Side-chain replacements in a nanobody against a marmot immunoglobulin domain-containing protein

A strand tyrosine, met by two of the binder's loops at once, is the most distinctive residue of this site on an immunoglobulin domain-containing protein from Marmota monax. The site also includes aliphatic side chains, a second tyrosine, an aspartate and several lysines. The binder is a nanobody (VHH). All structures and binding effects described here come from computation rather than measurement.

Target sequence, possibly a single domain of the protein: MLLQASAEEVLEGESLFLRCHGWRNWKIKKVIYYKDDMALKYSYKNQVFSITNASLNDSGSYFCKGLLQKQPCVSEPLRITVIKGELVREKEIVHSRERREDI

Starting nanobody: QVQLQESGGGLVQAGGSLRLSCAASGRTGSLVIMGWFRQAPGKEREFVAAVNLLEGSTYYADSVKGRFTISRDNAKNTVFLQMNSLKPEDTAVYYCAGSDLLGDIDDPEYYQYWGKGTQVTVSS

A model of the two together, with the target as the first chain:
């Protein structure tokens, strides 16, 4: 079972989207999203968890738990970092160069 | 590790009211559900009420709907059971229960943490 994120680095004030995903397209039910071992959001039918207007406090280690055919499953943790606007401006310039090199 | 402690049990006349409290302590930030079960002498433990701590949804056994209300504080560390219009059939030991997993709401096997129970006695 995997936690998927729209990005691992998110600009302050932007949105972060998280989705718990099971193997073999099996449906996951009663999904709970966690940050730093604190429960944040419940989703009965595994809807996308959205954090709008992300703040620096939304940085952390995220994972999900759920039921796969009544069996408890837990995802591997995923680190999410929310970046300040000033840092983003400098980092965007560097990222653009790195992305072109990585292609 | 979560510890649950009930309070507010006692003796009450039929038609009366009691308010039970359950205080959670320890690593309470992982909790996703808290609720109440009860066990009368010679009976199996039965579901009474529960609250989803993340979205606020409440659940009730049919036998208590309209008479009992479950609620919680803003910190989500304490849940309350307001019991109105009490009947002698409500006499039982009331157990607080909680979990960091949301299974079947009325199935005690999905609850990881349990209080020691508080006696509620409803006299005729």
């Amino acid at each position: 079972m995997l936690l998927q994120a729209s990005a691992e680095e998110v600009l302050e004030g932007e949105s972060l989207f998280l989705r718990c995903h099971g193997w073999r397209n099996w449906k996951i039910k009663k999904v709970i999203y966690y940050k730093d071992d604190m429960a944040l959001k419940y989703s009965y039918k595994n809807q996308v968890f959205s954090i709008t207007n992300a703040s620096l406090n939304d940085s952390g280690s995220y994972f999900c738990k759920g039921l796969l055919q009544k069996q408890p499953c837990v995802s591997e943790p995923l680190r999410i970092t929310v970046i300040k606007g000033e840092l983003v401006r400098e980092k965007e310039i560097v990222h653009s160069r790195e992305r072109r090199e990585d292609i | 590790q979560v510890q649950l402690q009930e309070s507010g049990g006692g003796l009450v006349q039929a038609g009366g009211s009691l308010r039970l409290s359950c205080a959670a302590s320890g690593r309470t930030g992982s909790l996703v559900i808290m609720g109440w079960f009860r066990q009368a002498p010679g009976k199996e433990r039965e579901f009474v009420a529960a609250v989803n701590l993340l979205e606020g949804s409440t659940y009730y056994a049919d036998s208590v709907k309209g008479r009992f209300t479950i609620s919680r504080d803003n910190a989500k560390n304490t849940v309350f059971l307001q019991m109105n219009s009490l009947k002698p059939e409500d006499t039982a030991v009331y157990y607080c229960a909680g979990s960091d997993l949301l299974g079947d709401i009325d199935d005690p096997e999905y609850y990881q943490y349990w209080g020691k129970g508080t006696q509620v006695t409803v006299s005729s």

Numbering is sequential along each chain and follows no antibody scheme. Each candidate is made from the running best, initially the starting nanobody, and compared with it.

Given L101M/G103E, both in CDR3, predicted binding drops. Binder L101 rests against target L67 and P72, and the backbone of binder G103 hydrogen-bonds to target K30. The candidate cannot be placed reliably on the target. Either the shape of leucine or the backbone freedom of glycine may matter, but the pair does not separate them.

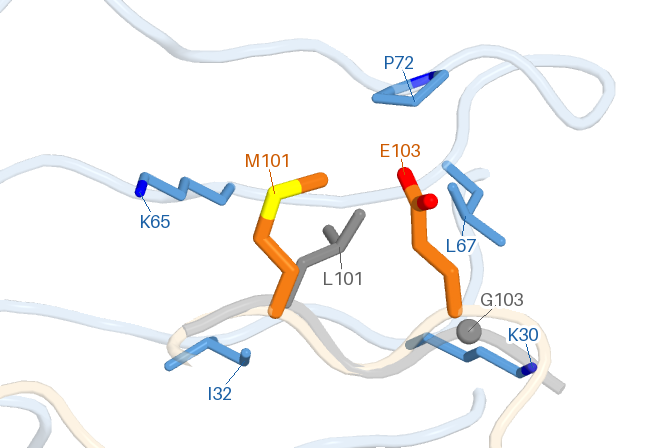
L101M/G103E near target K30, I32, K65, L67 and P72, with old side chains gray, new ones orange and target residues blue. Only one of the repeated predictions is pictured each time, with dashes for its possible hydrogen bonds; the text follows the consensus of the predictions, so the two can differ.

E55A/L101I leaves the modelled hold on the target looser. In the running best, E55 of CDR2 lies against target Y42, and L101 against target L67 and P72. No dependable complex emerges for the candidate. Alanine offers the ring less surface and isoleucine branches closer to the backbone, so either could spoil the fit.

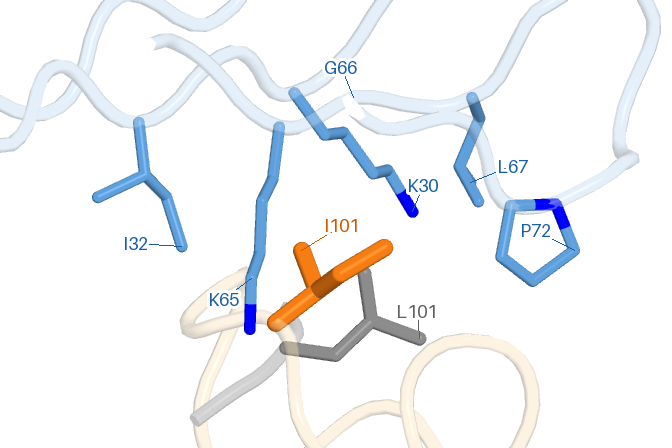
L101I with target K30, I32, K65, G66, L67 and P72.

For D100N, the prediction is that binding goes down. Binder D100 forms a salt bridge with target K65 and a backbone hydrogen bond to target Y34, whereas the candidate's position is uncertain. The amide may suit this polar spot poorly, although one replacement cannot distinguish an effect of charge from one of hydrogen-bond geometry.

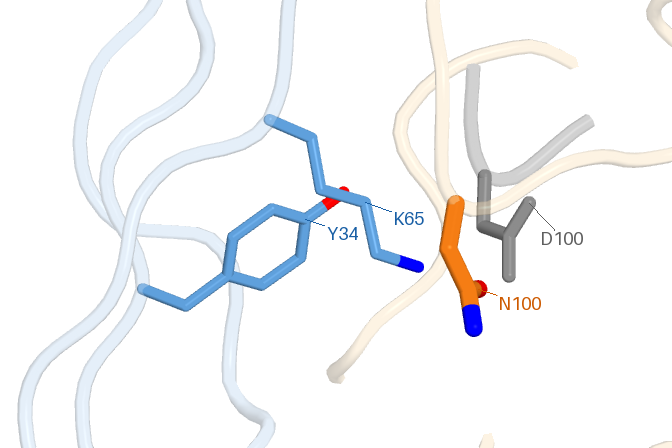
D100N beside target Y34 and K65.

The Y110D candidate is predicted to bind worse and is set aside. Binder Y110, in CDR3, only grazes target K70, and no reliable arrangement is found with aspartate. So faint a contact does not explain the loss, but an acid near a lysine is evidently no guarantee of a gain.

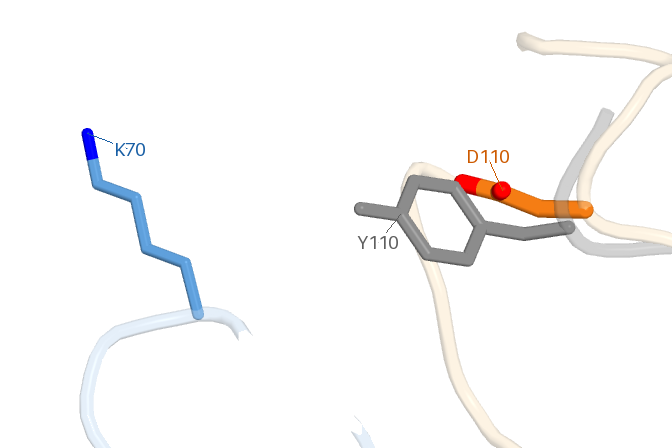
Y110D beside target K70.

With E55V, computed binding falls. The replacement removes the binder glutamate that lies against target Y42, and the new contacts cannot be assigned. Valine is more hydrophobic but shorter, which suggests that reach or polarity counts for more here than nonpolar character.

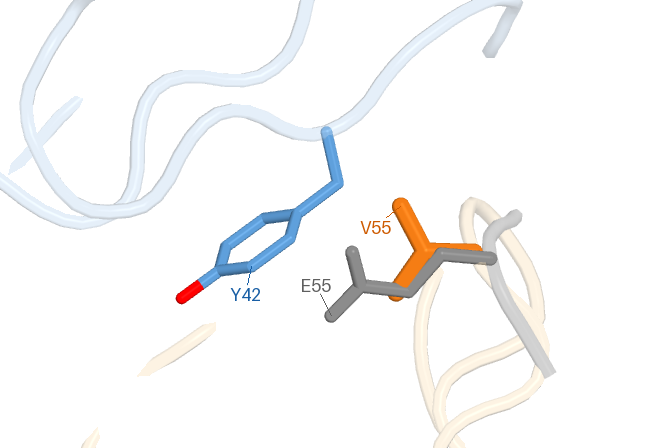
E55V beside target Y42, with the candidate laid onto the earlier design's pose.

S30M/Q112E makes the predicted hold tighter. Binder S30, in CDR1, merely brushes target Y34, D37 and A39, while methionine settles against Y34 and D37. Binder position 112, in CDR3, has no lasting target contact before or after. The added packing is a plausible cause, though neither replacement is tested alone. Both enter the running best.

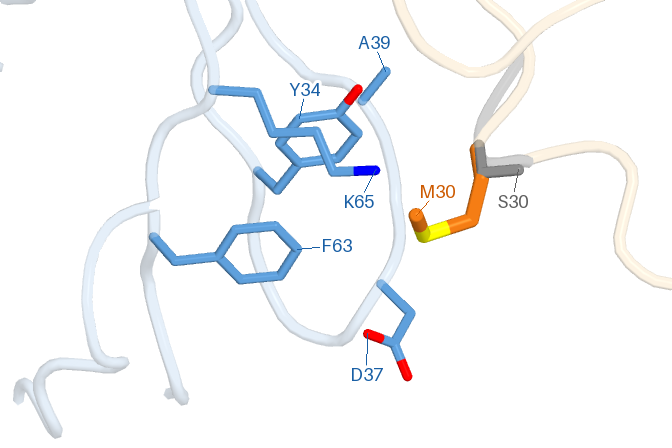
S30M with target Y34, D37, A39, F63 and K65.

For I105V, predicted binding is essentially flat. Neither side chain at this CDR3 position engages the target steadily, so the loss of one carbon probably goes unfelt at the interface. The running best keeps I105.

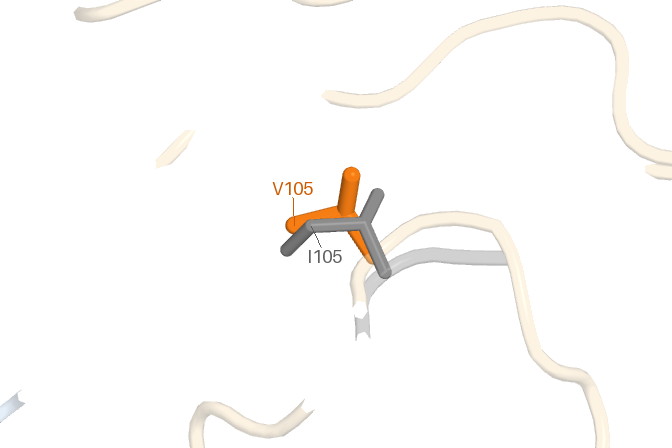
I105V, with no target residue close enough to be drawn.

The R27K/D100F candidate binds worse in the model and is discarded. It alters two salt bridges, from binder R27 in CDR1 to target D37 and from binder D100 to target K65, and yields no trustworthy complex. Lysine keeps the charge but lacks arginine's forked hydrogen-bonding group, while phenylalanine brings a large ring into a polar contact. Either may contribute.

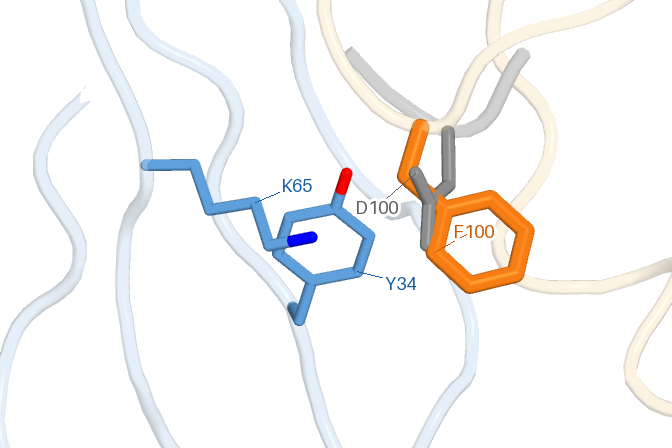
D100F beside target Y34 and K65.

Given M30T, predicted binding drops sharply. Binder M30 lies along target Y34 and D37, and with threonine the nanobody has no well-defined placement. This single replacement shows that position 30 matters in the model. Threonine probably lacks the reach of methionine, and its branch next to the backbone may also disturb the loop.

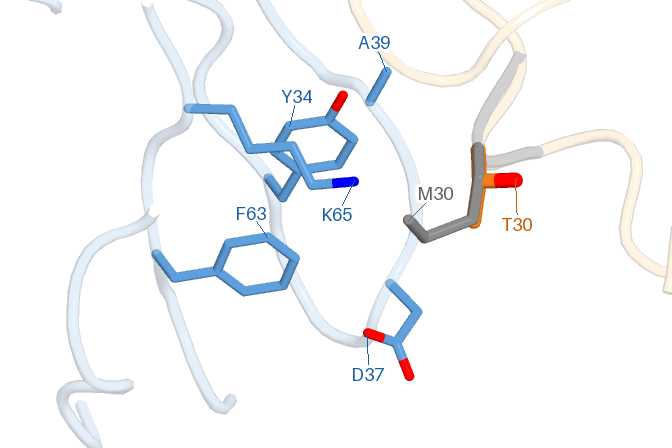
M30T with target Y34, D37, A39, F63 and K65.

N52F leaves the computed hold much tighter. Binder N52, in CDR2, hardly reaches target Y42, whereas phenylalanine presses against it. Binder V32 gains packing and a backbone hydrogen bond with the same tyrosine, and binder M30 gains a backbone hydrogen bond to target Y34, although the bond from binder G103 to target K30 is lost. Pairing two aromatic rings appears to help seat CDR1 as well. F52 is carried forward.

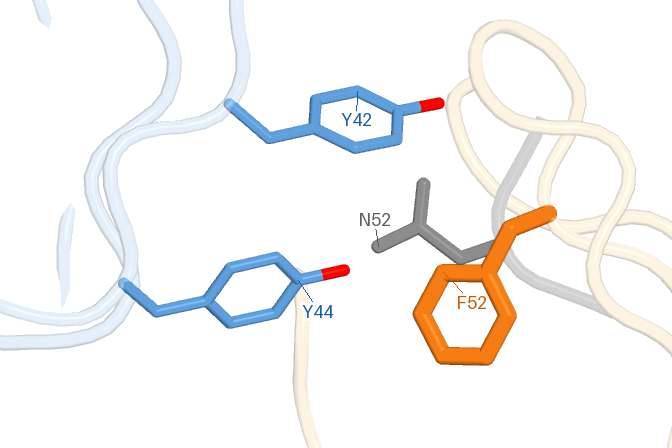
N52F beside target Y42 and Y44.

For L31D, the prediction is that binding goes far down. Binder L31, in CDR1, makes only glancing contact with target A39, and the candidate cannot be positioned with confidence. That contact does not account for so large a loss. Leucine may support the loop's shape, or the new charge may be unwelcome near target D37.

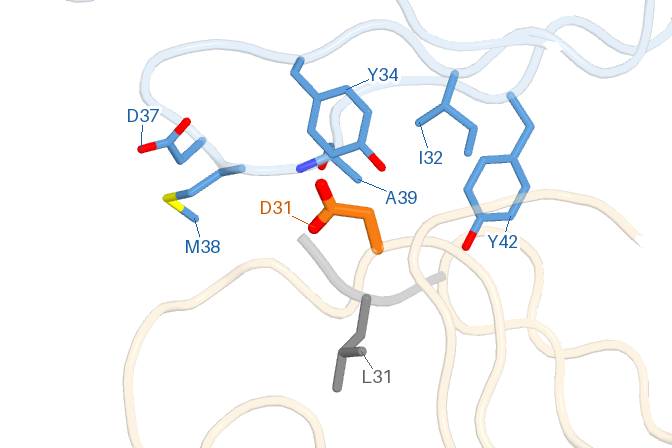
L31D with target I32, Y34, D37, M38, A39 and Y42, the candidate laid onto the earlier design's pose.

The G56N/S99G/D100S candidate is predicted to bind better and becomes the running best. Binder S100 keeps the backbone hydrogen bond to target Y34 and exchanges the salt bridge with target K65 for a hydrogen bond. Binder positions 56 (CDR2) and 99 (CDR3) make no persistent target contact in either form. Elsewhere, binder F52 and L54 gain contact with target I32, and binder G103 recovers its bond to target K30, while binder V32 leaves target Y42 and binder L54 leaves target L40. The loops seem to resettle. No single replacement can be credited, but a charge at position 100 appears dispensable in this setting.

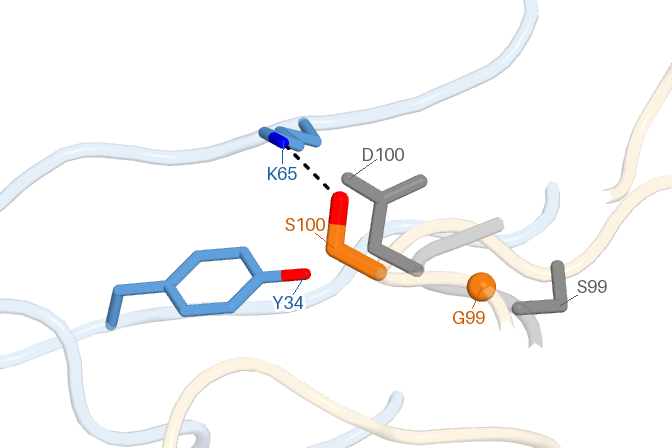
D100S and S99G with target Y34 and K65.

With M30S/L102I, modelled binding declines. Binder M30 now contacts target Y34, D37 and F63 and shares a main-chain hydrogen bond with D37, whereas serine offers only a backbone bond to Y34. In CDR3, I102 retains leucine's contact with target Y42 and adds target K30. Binder F52 also loses target I32, and binder L101 loses target K65. Reduced packing at position 30 is a likely contributor, in line with M30T.

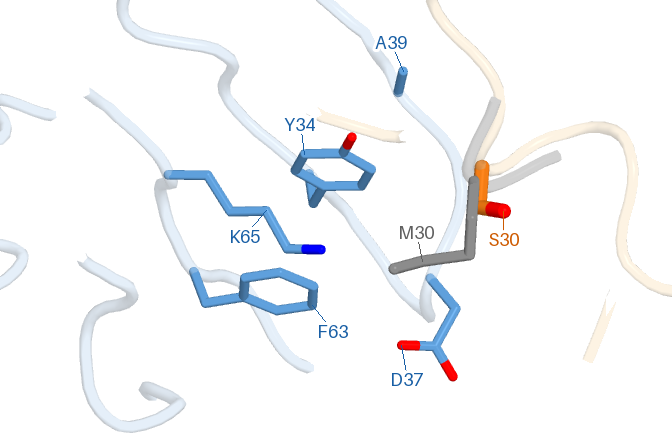
M30S with target Y34, D37, A39, F63 and K65.

L54M/L101R leaves the predicted hold far looser. In CDR2, methionine keeps target A39 and Y42 and adds L40 and K41, but gives up I32. Binder L101 fits against target K65, L67 and P72, whereas arginine only skims I32 and P72, perhaps because its charge suits the nearby lysines poorly. Binder V32 and L102 gain contacts, but F52 loses target I32, and hydrogen bonds from binder G103 to target K30 and from binder Y110 to the target K70 backbone disappear.

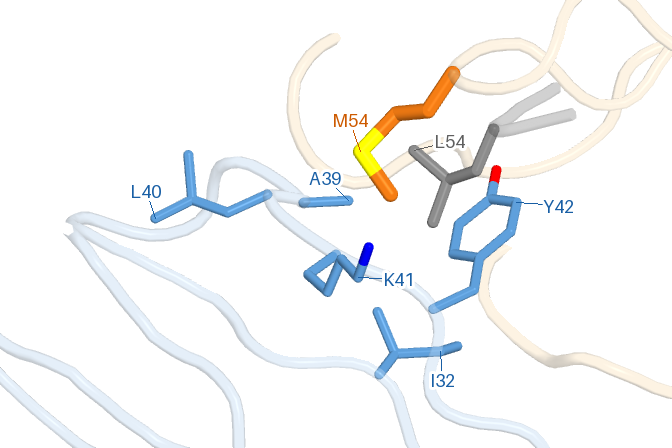
L54M with target I32, A39, L40, K41 and Y42.

For G29N/F52M/S100E, computed binding is steeply down. All three loops change at points of contact: binder G29 pairs backbones with target A39, F52 covers target I32 and Y42, and S100 bonds to target Y34 and K65. No credible complex results. Crowding at the former glycine, loss of the ring and the length of glutamate are all possible causes.

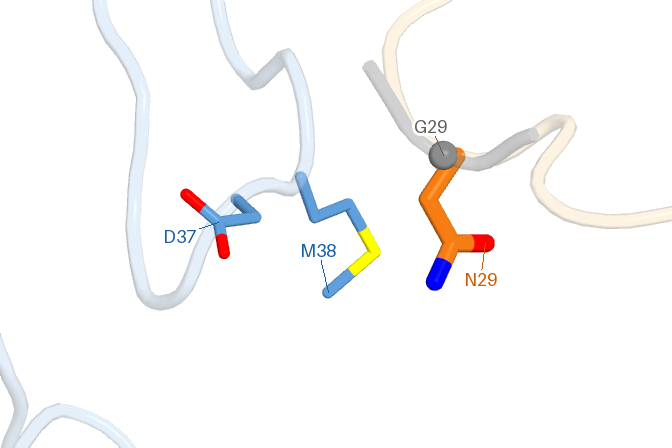
G29N beside target D37 and M38.

The L54E/L101Q candidate is expected to bind much worse and is not kept. Binder L54 sits on target I32, A39 and Y42, and binder L101 on target K65, L67 and P72. The candidate's binding geometry is unresolved. Polar side chains presumably match these largely nonpolar contacts badly, though the share of each is unknown.

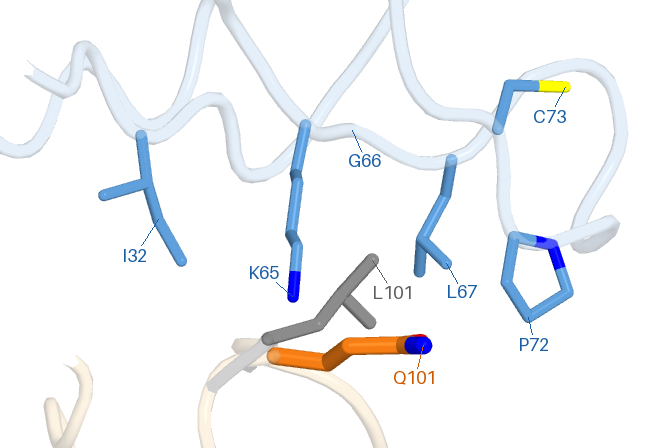
L101Q with target I32, K65, G66, L67, P72 and C73.

Given L54Y/D104S, predicted binding falls a long way. Tyrosine meets target I32, A39 and Y42, just as leucine does, and serine in CDR3 gives up aspartate's marginal contact with target K30 and K70. Binder M30 loses its packing with target Y34, F52 loses target I32, and Y110 loses its bond to the target K70 backbone. The larger ring may displace its neighbours, or the acid may have supplied a longer-range attraction to the lysines.

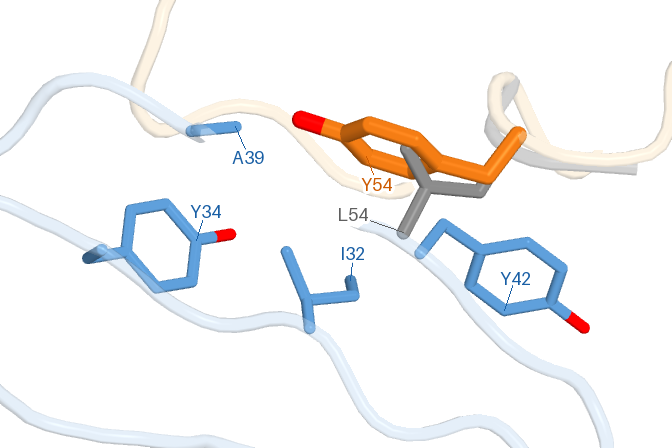
L54Y with target I32, Y34, A39 and Y42, the old binder laid onto the new pose.

L54F/L102E makes the modelled hold much looser. Phenylalanine keeps leucine's partners and adds target L40 and K41. Binder E102 lies against target K30 and hydrogen-bonds to target Y42, in place of leucine's packing against that ring. Binder R27 loses its packing with target D37, and F52 again loses target I32. The new contacts may be a poor exchange for a snug nonpolar fit around target I32 and Y42.

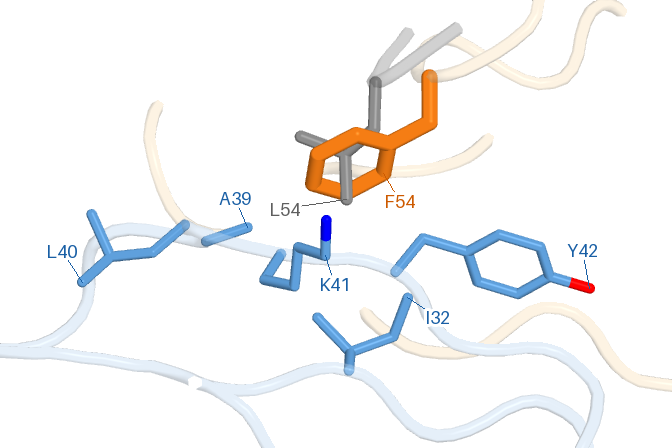
L54F with target I32, A39, L40, K41 and Y42.

The best design overall carries S30M/N52F/G56N/S99G/D100S/Q112E. It is predicted to bind far better than the starting nanobody, and its interface is modelled with confidence.

Final nanobody: QVQLQESGGGLVQAGGSLRLSCAASGRTGMLVIMGWFRQAPGKEREFVAAVFLLENSTYYADSVKGRFTISRDNAKNTVFLQMNSLKPEDTAVYYCAGGSLLGDIDDPEYYEYWGKGTQVTVSS

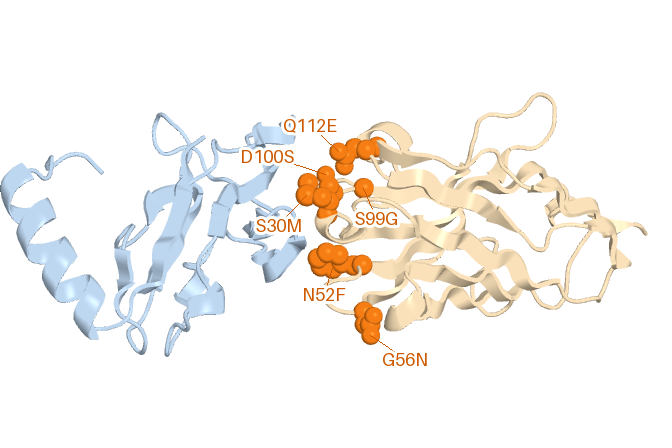
The whole final complex, with the target pale blue, the binder pale orange and side chains that differ from the start as orange spheres.

The predictions favor a binder that surrounds target I32 and Y42 with well-fitted nonpolar side chains: phenylalanine at 52, supported by V32, L54 and L102. They also favor a long, flexible methionine at 30 against target Y34, D37 and F63, and leucine at 101 against target K65, L67 and P72. Binder positions 30 and 52 have support from single replacements, whereas preferences at 54, 101 and 102 are inferred from combinations.

Polar contacts complete the modelled interface. Binder R27 pairs with target D37, a small serine at 100 bonds to target K65, Y110 bonds to the target K70 backbone, and the backbones of G29 and G103 engage target A39 and K30, respectively. The predictions disfavor short side chains at binder position 30, aspartate at 31 or 110, valine at 55 and asparagine at 100. Less certainly, they disfavor bulk at 100, aromatic rings at 54, and polar or charged replacements for the interface leucines. Extra contacts are best avoided where they come at the cost of the fit between binder F52 and target I32.